# Tuning a nanobody against an SCP2 domain

The starting design is a 115-residue nanobody that sits side-on against its target, an SCP2 domain-containing protein from Actinomycetota, using its framework sheet as much as its CDR loops. All structures and effects here are computed: a prediction, not an experiment, decides each outcome.

Target sequence: MSPGSGSESVAEPSGITALIDGLVRQNLRRDPTRRLLRADVVTIEAVDADVSVSILPSDGGIAVVDGRDPGARVVVSASSTKLLELAGAPLRFGLPDVFSRAGRAVIGDLLARRIRVRGLVRHLGTVRRLTVLLSAR

Starting nanobody: QVQLQESGGGLVQPGGSLRLSCAASGSISSILAVGWYRQPPGKQREWVATIFSNGRIFYADSVKGRFAISRDNAKNTVYLQMNDLKPEDTAVYYCNAIQKKSNSWGQGTQVTVSS

Backbone model:
């Protein structure tokens, strides 16, 4: 590739990874109780960008890295735009608020499978904590 | 592949304004989103604002109401208008373009807010 690729390093994070890392850091500064538990390993797939991002809780905080994690107990798959719409939706009990237009839109996207969440039922606690962690509200 | 070039950084007094530019060239037809990020001295890179190809815009809390991201499709350039600058806005500012199968960062432009 050209020298201007900006990437002698193959470790440059994707823009989606950098965005998610930014939201995580911002939200933990605002409210440290928006934490994940240690077992809450999550992968987010931005299907339009063909990029996956994993969120890995640790004793020293939360790591946000490129790629899928095979140990993820929750996998969220959607377009980049739908992921941001989910982050902007009002929440009730850590889930999209059905009494708001934006929350109903997210629920409609789940029903239409425009947003897919593996582990939604089995790991609802992880899903709730993830939703709160990544909320832009 | 897309090449990004930031410009518009500099030294400015608190309360001042700057407009950063992120000019895209190369294979620009596949860009899904352009975002601005910043790395303050001694700190990790943090997200500032993103504009998606469908026109949707999102801002970090720390800049909401002070910064405005916009796009000029004729010039293939994304702008970050930064108003009411504060010393904590001092950082190297980077733009990033998200494309299918690829990810491009600019080289960065220094913004220093100091009396």
């Amino acid at each position: 590739m050209s020298p201007g690729s900006g990437s002698e390093s193959v470790a440059e994070p994707s823009g989606i990874t950098a965005l998610i890392d930014g939201l995580v850091r911002q939200n933990l500064r605002r409210d440290p109780t928006r934490r994940l538990l240690r077992a809450d390993v999550v992968t987010i797939e931005a299907v339009d960008a063909d990029v996956s991002v994993s969120i890995l809780p640790s004793d020293g905080g939360i790591a946000v890295v490129d790629g899928r994690d095979p140990g993820a107990r929750v996998v969220v798959s959607a377009s980049s735009t739908k992921l941001l719409e989910l982050a902007g939706a009002p929440l009730r009990f850590g889930l999209p608020d059905v009494f708001s237009r934006a929350g109903r839109a997210v629920i409609g996207d789940l029903l239409a499978r425009r947003i897919r969440v593996r582990g939604l039922v089995r790991h609802l606690g992880t899903v709730r904590r993830l939703t709160v962690l990544l909320s832009a509200r | 592949q897309v090449q990004l070039q930031e410009s518009g950084g500099g030294l400015v007094q608190p309360g001042g304004s700057l407009r950063l530019s992120c000019a895209a060239s190369g294979s620009i037809s596949s860009i899904l989103a352009v975002g601005w990020y910043r790395q303050p001295p001694g700190k990790q890179r943090e997200w500032v604002a993103t504009i998606f190809s469908n026109g949707r815009i999102f801002y970090a809390d720390s800049v909401k109401g002070r910064f405005a991201i916009s796009r000029d499709n004729a010039k293939n350039t994304v702008y970050l208008q930064m108003n009411d600058l504060k010393p904590e806005d001092t950082a190297v500012y980077y733009c990033n373009a998200i494309q299918k199968k690829s990810n491009s960062w600019g080289q960065g432009t220094q913004v220093t807010v100091s009396s």

At the centre, binder W47 lies against L19, G22 and L23 of a target helix. Further along that helix, binder D61 makes a backbone hydrogen bond to Q26 and a salt bridge with R30, while binder Q44 hydrogen-bonds to R25. In CDR2, F52 rests on target S80 and L84, and F58 also leans on L84. In CDR1, L32 meets target D48 and A49.

Another cluster surrounds the target loop leading into the central helix. Binder Y37 and N103 both hydrogen-bond to the backbone of target G15, and W105 to that of P13. Binder I98 covers target G15 and I16, and binder R45 pairs with target E12.

Each mutant is made from, and compared with, the best design so far, called the parent.

## 1. R56W

R56W is predicted to destabilize the complex with the target. In the parent, this CDR2 arginine only grazes target T81 and E85. The tryptophan settles against target A87, G88 and A136, and the nanobody takes up a different pose. The large ring may find its patch at the expense of the original fit, so new contacts for one residue need not mean a better interface. R56 stays.

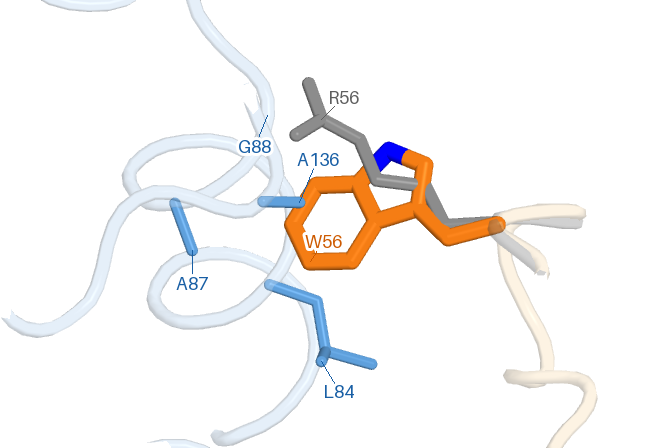
R56W near target L84, A87, G88 and A136, with the old binder laid onto the new pose; the old side chain is gray, the new one orange and the target's residues blue. Each close-up shows one of several predicted models, with close polar atoms joined by dashes; the description keeps to bonds found in a majority of the models.

## 2. N103H

Put simply, N103H is expected to make this binder stick much less tightly. The CDR3 histidine still touches target S14 but loses the asparagine's hydrogen bond to the G15 backbone. The pose shifts, and the losses spread: binder W47 leaves target L19, and the hydrogen bonds from binder D61 to target Q26 and binder W105 to target P13 disappear. A rigid ring probably cannot place its polar atoms where the amide does. The parent keeps N103.

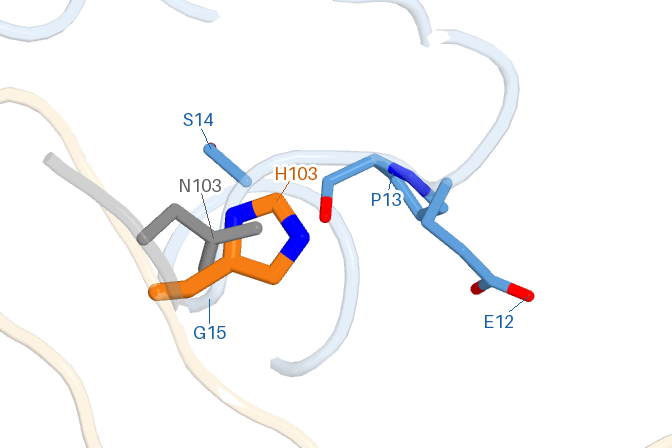
N103H beside target E12, P13, S14 and G15.

## 3. F52Y

The F52Y mutant is one to drop, with far worse predicted binding. The parent's phenylalanine lies on target S80 and L84, whereas the mutant cannot be placed on the target with confidence, leaving no new contacts to read. Tyrosine adds only a hydroxyl, so one inference is that this site lacks either the room or a hydrogen-bonding partner for it.

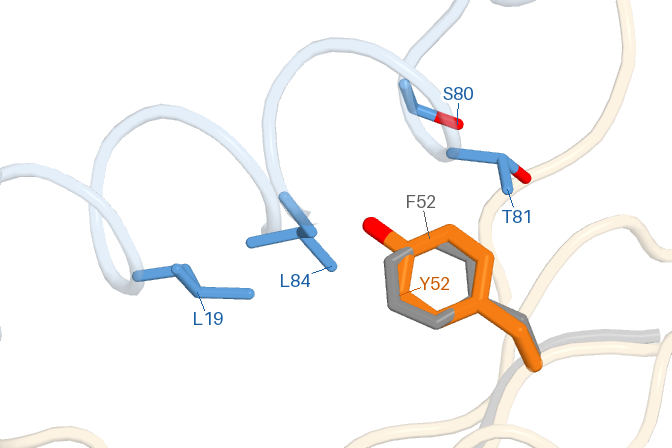
F52Y with target L19, S80, T81 and L84.

## 4. N103E

N103E comes out as probably tighter than the parent in the prediction. Glutamate keeps both the contact with target S14 and the hydrogen bond to the G15 backbone. Around it, binder W105 gains a contact with target G15 and gives up its bond to P13, binder I98 leaves G15, and binder Q44 loses its bond to target R25.

G15 begins a helix, where free backbone NH groups and the helix dipole tend to welcome a negative charge. A carboxylate there plausibly outweighs those losses. N103E is carried forward.

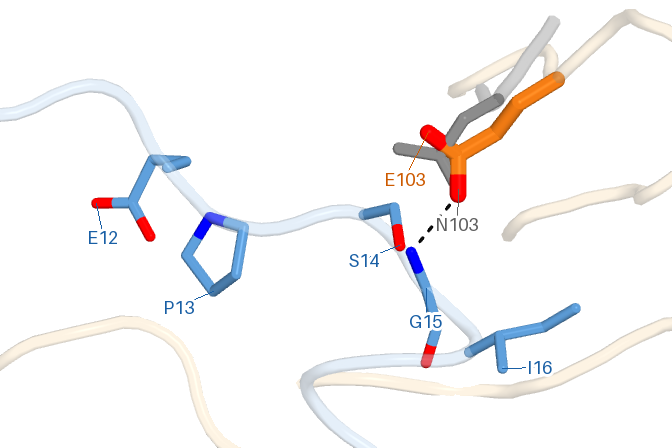
N103E beside the target stretch from E12 to I16.

## 5. Q99L

Carrying Q99L, the nanobody is predicted to bind about as well as the parent. This CDR3 position only brushes target A49, as either glutamine or leucine. Added hydrophobicity generally pays when there is a surface to bury it against, and little seems available here. Q99 stays.

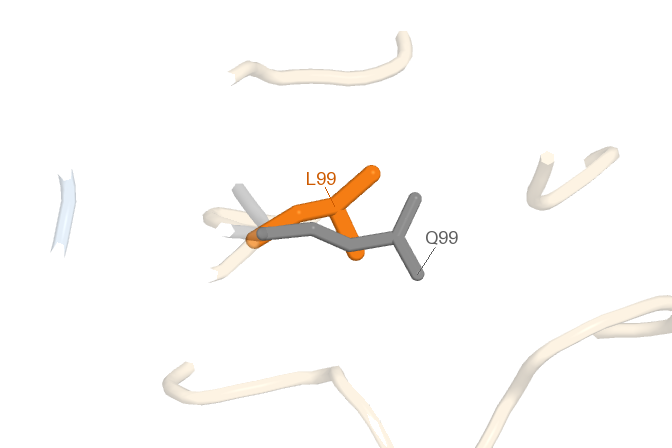
Q99L, with no target residue close enough to be drawn.

## 6. S53A

For modelled binding to the target, S53A has essentially no effect. Although it follows F52 in CDR2, neither the serine nor the alanine makes a lasting contact with the target. The hydroxyl appears dispensable, but removing it gains nothing, and the parent is unchanged.

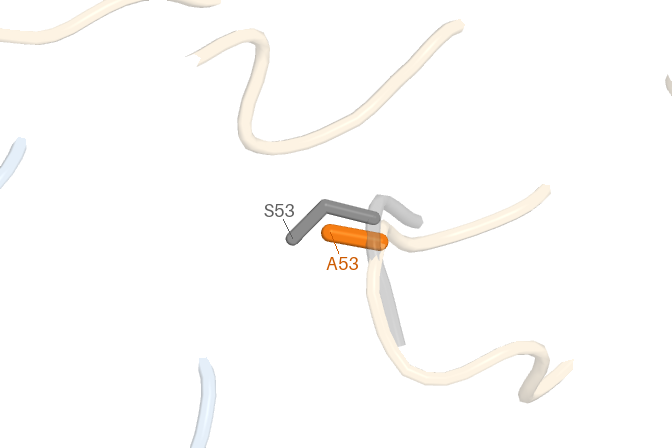
S53A, with no target residue near enough to appear.

## 7. F58Y/K101T

The computed outcome of F58Y/K101T is a less stable complex. Tyrosine at 58 touches target L84 and A136, just as the parent's phenylalanine does. In CDR3, K101 lies against target D50, while the shorter threonine only skims D48, A49 and D50. Removing a positive charge beside this acidic patch is a plausible cost, as is adding a hydroxyl near a hydrophobic one. The pair does not separate these explanations, and neither mutation is kept.

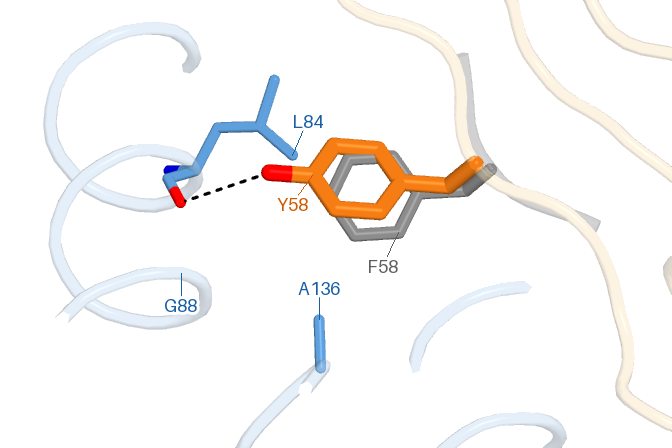
F58Y with target L84, G88 and A136.

## 8. E103D

In the prediction, E103D makes the binder hold the target less tightly. Aspartate retains the charge, the contact with target S14 and the hydrogen bond to G15, but binder Y37 no longer rests against G15. Being one methylene shorter, aspartate may need its neighbours to adjust before it can reach the backbone. Reach seems to matter along with charge, and E103 stays.

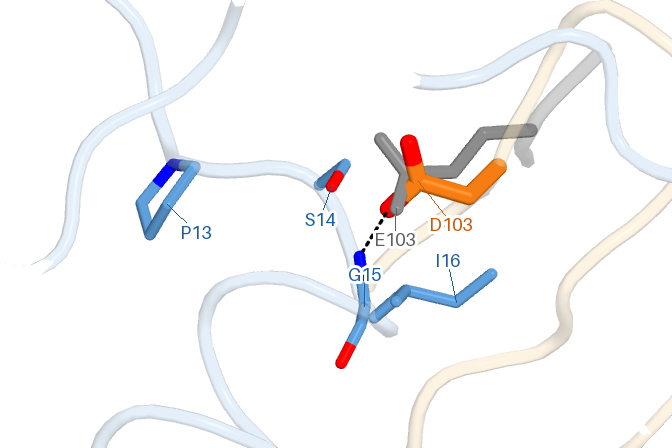
E103D beside target P13, S14, G15 and I16.

## 9. F58L

The F58L mutant is a keeper, predicted to bind the target better. Phenylalanine touches target L84 and A136, and leucine keeps only L84, so the contacts alone do not explain the gain. A smaller, more flexible hydrophobic side chain may simply nest against L84 more comfortably. The parent now carries F58L/N103E.

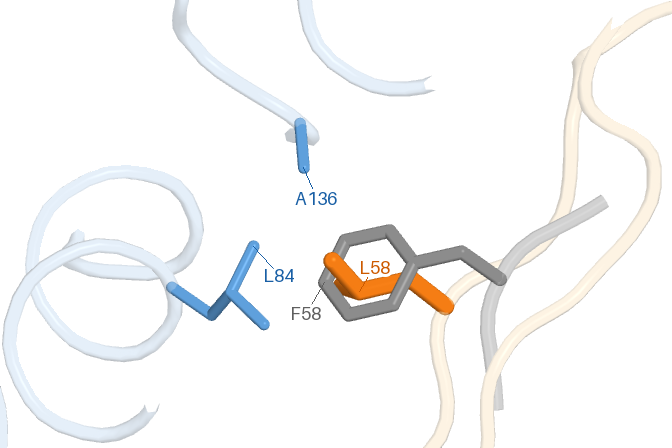
F58L with target L84 and A136.

## 10. L32M

L32M is probably indistinguishable from the parent in computed binding. In the current parent, this CDR1 leucine touches target D48, and methionine reaches A49 as well. The extra contact brings no clear benefit, perhaps because holding a flexible side chain still has its own cost. L32 stays.

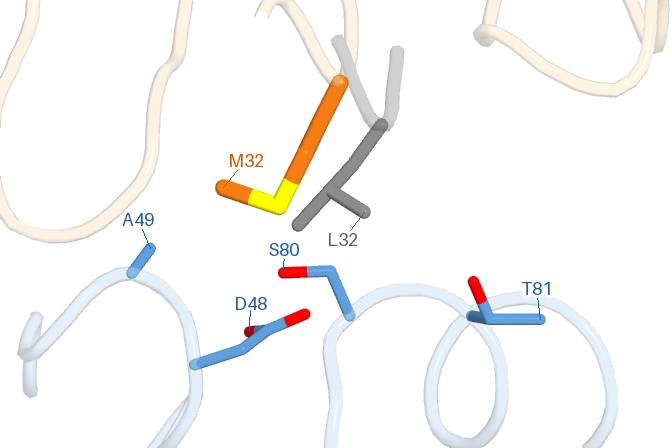
L32M with target D48, A49, S80 and T81.

## 11. N54R/E103Q

With N54R/E103Q, the nanobody is predicted to be a far weaker binder than the parent. In CDR2, N54 has no stable contact, and arginine makes only a glancing one with target E85. Glutamine at 103 preserves the contact with target S14 and the hydrogen bond to G15, but is neutral. The result fits a preference for negative charge at the start of the helix, though the arginine could share the blame. Both mutations are discarded.

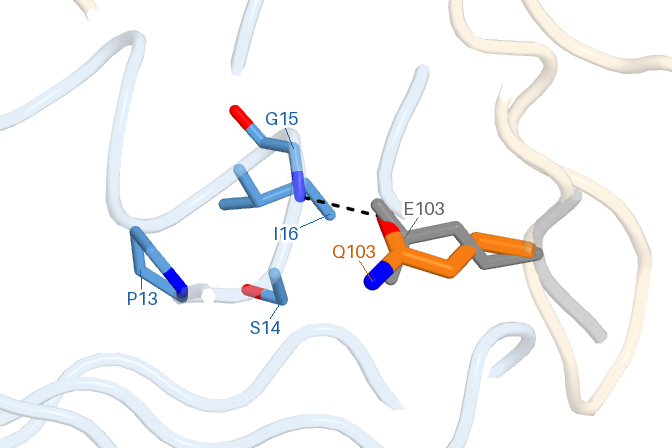
E103Q beside target P13, S14, G15 and I16.

## 12. L58N

L58N is strongly unfavorable for predicted binding. Leucine sits against target L84, whereas asparagine hardly reaches L84 or A136. The two side chains are similar in size, which points to polarity as the problem: an amide is costly to take out of water and makes a poor partner for a target leucine. L58 stays.

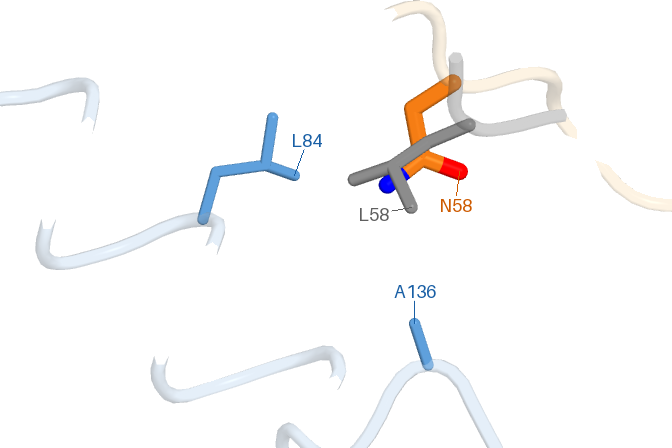
L58N with target L84 and A136.

## 13. L32A/E103M

L32A/E103M is predicted to destabilize the complex severely. No reliable pose emerges, so only the parent's contacts can guide us. Alanine removes most of the side chain that meets target D48, and methionine removes the carboxylate beside target S14 and G15. Either loss could matter, or both, and the parent is retained.

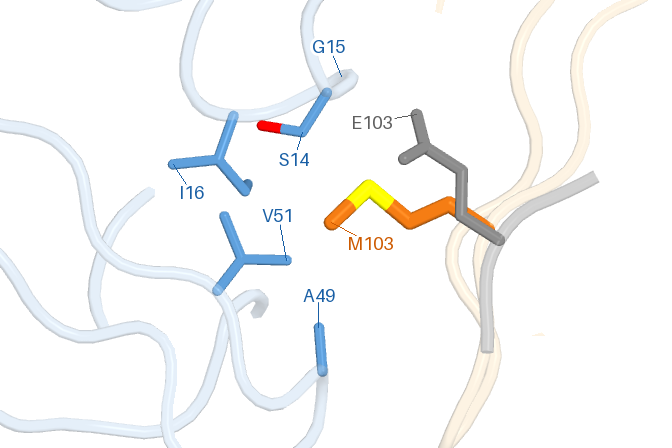
E103M with target S14, G15, I16, A49 and V51.

## 14. L32I/R56Q

Put simply, L32I/R56Q is expected to make this binder stick more tightly. Isoleucine at 32 touches target A49 as well as D48. Glutamine at 56 rests on target L84, where arginine only skirts L84 and G88. The branched isoleucine may fit the loop with less freedom than methionine, and the shorter, neutral glutamine may lie more easily on a hydrophobic surface. Neither is tested alone, so the credit belongs to the pair, and both are carried forward.

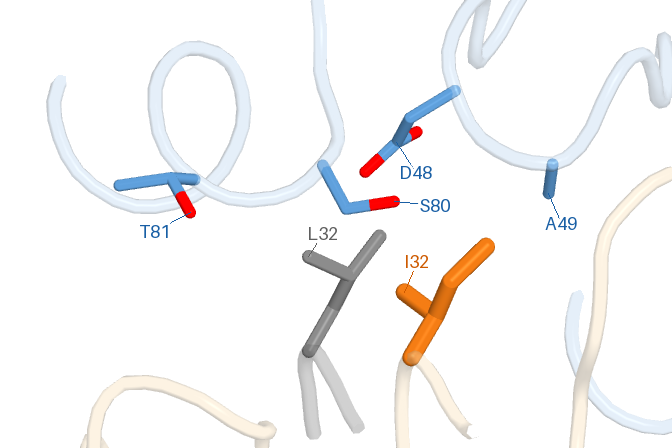
L32I with target D48, A49, S80 and T81.

## 15. Y59M

The Y59M mutant shows no real gain or loss in predicted binding. Tyrosine and methionine alike make only marginal contact with target Q26. Adjacent side chains on a strand point in opposite directions, which may explain why this swap is tolerated right beside the sensitive position 58. Y59 stays.

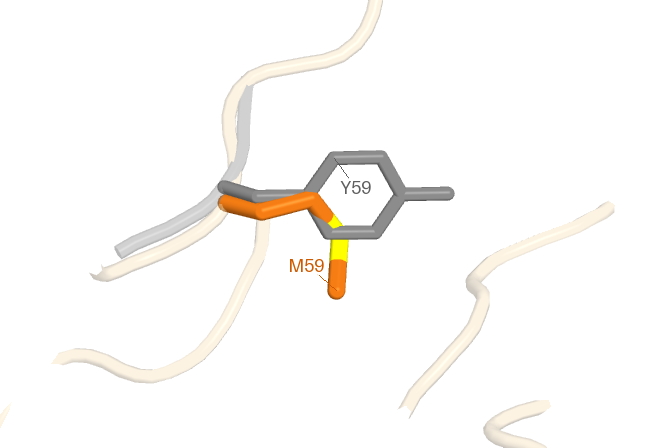
Y59M, with no target residue within drawing range.

## The final design and what the target wants

The best design is mutant 14, which carries L32I/R56Q/F58L/N103E relative to the start. It is predicted to bind far better than the starting nanobody, and its interface is modelled with confidence.

Final nanobody: QVQLQESGGGLVQPGGSLRLSCAASGSISSIIAVGWYRQPPGKQREWVATIFSNGQILYADSVKGRFAISRDNAKNTVYLQMNDLKPEDTAVYYCNAIQKKSESWGQGTQVTVSS

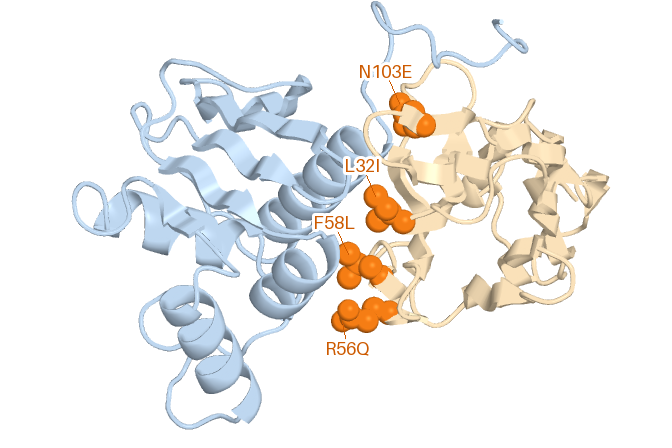
The whole final complex, with the target pale blue, the binder pale orange and the side chains that differ from the start as orange spheres.

At target S14 and G15, the predictions favor glutamate at binder position 103, apparently for its combination of charge and reach. Asparagine and aspartate do less well and histidine much worse. Glutamine and methionine appear only in double mutants, both of which fare very poorly.

Around target L84, they favor phenylalanine over tyrosine at binder position 52, and leucine at 58 over phenylalanine and especially polar asparagine. Glutamine at 56 is favored together with isoleucine at 32, which meets target D48 and A49. Tryptophan at 56 changes the pose and is best avoided.

The framework supplies much of the remaining modelled interface: binder W47 on target L19 and L23, Y37 and W105 on target G15, and salt bridges from R45 to target E12 and D61 to target R30. These positions are never mutated, so their importance is inferred from structure alone. Binder K101 ends up in a salt bridge with target D50 and seems worth keeping, while the swaps at binder positions 53, 59 and 99 make little difference. Overall, the predictions favor keeping the side-on pose, placing a long acidic side chain at the start of the target helix, and covering L84 with well-fitted hydrophobic side chains at 52 and 58.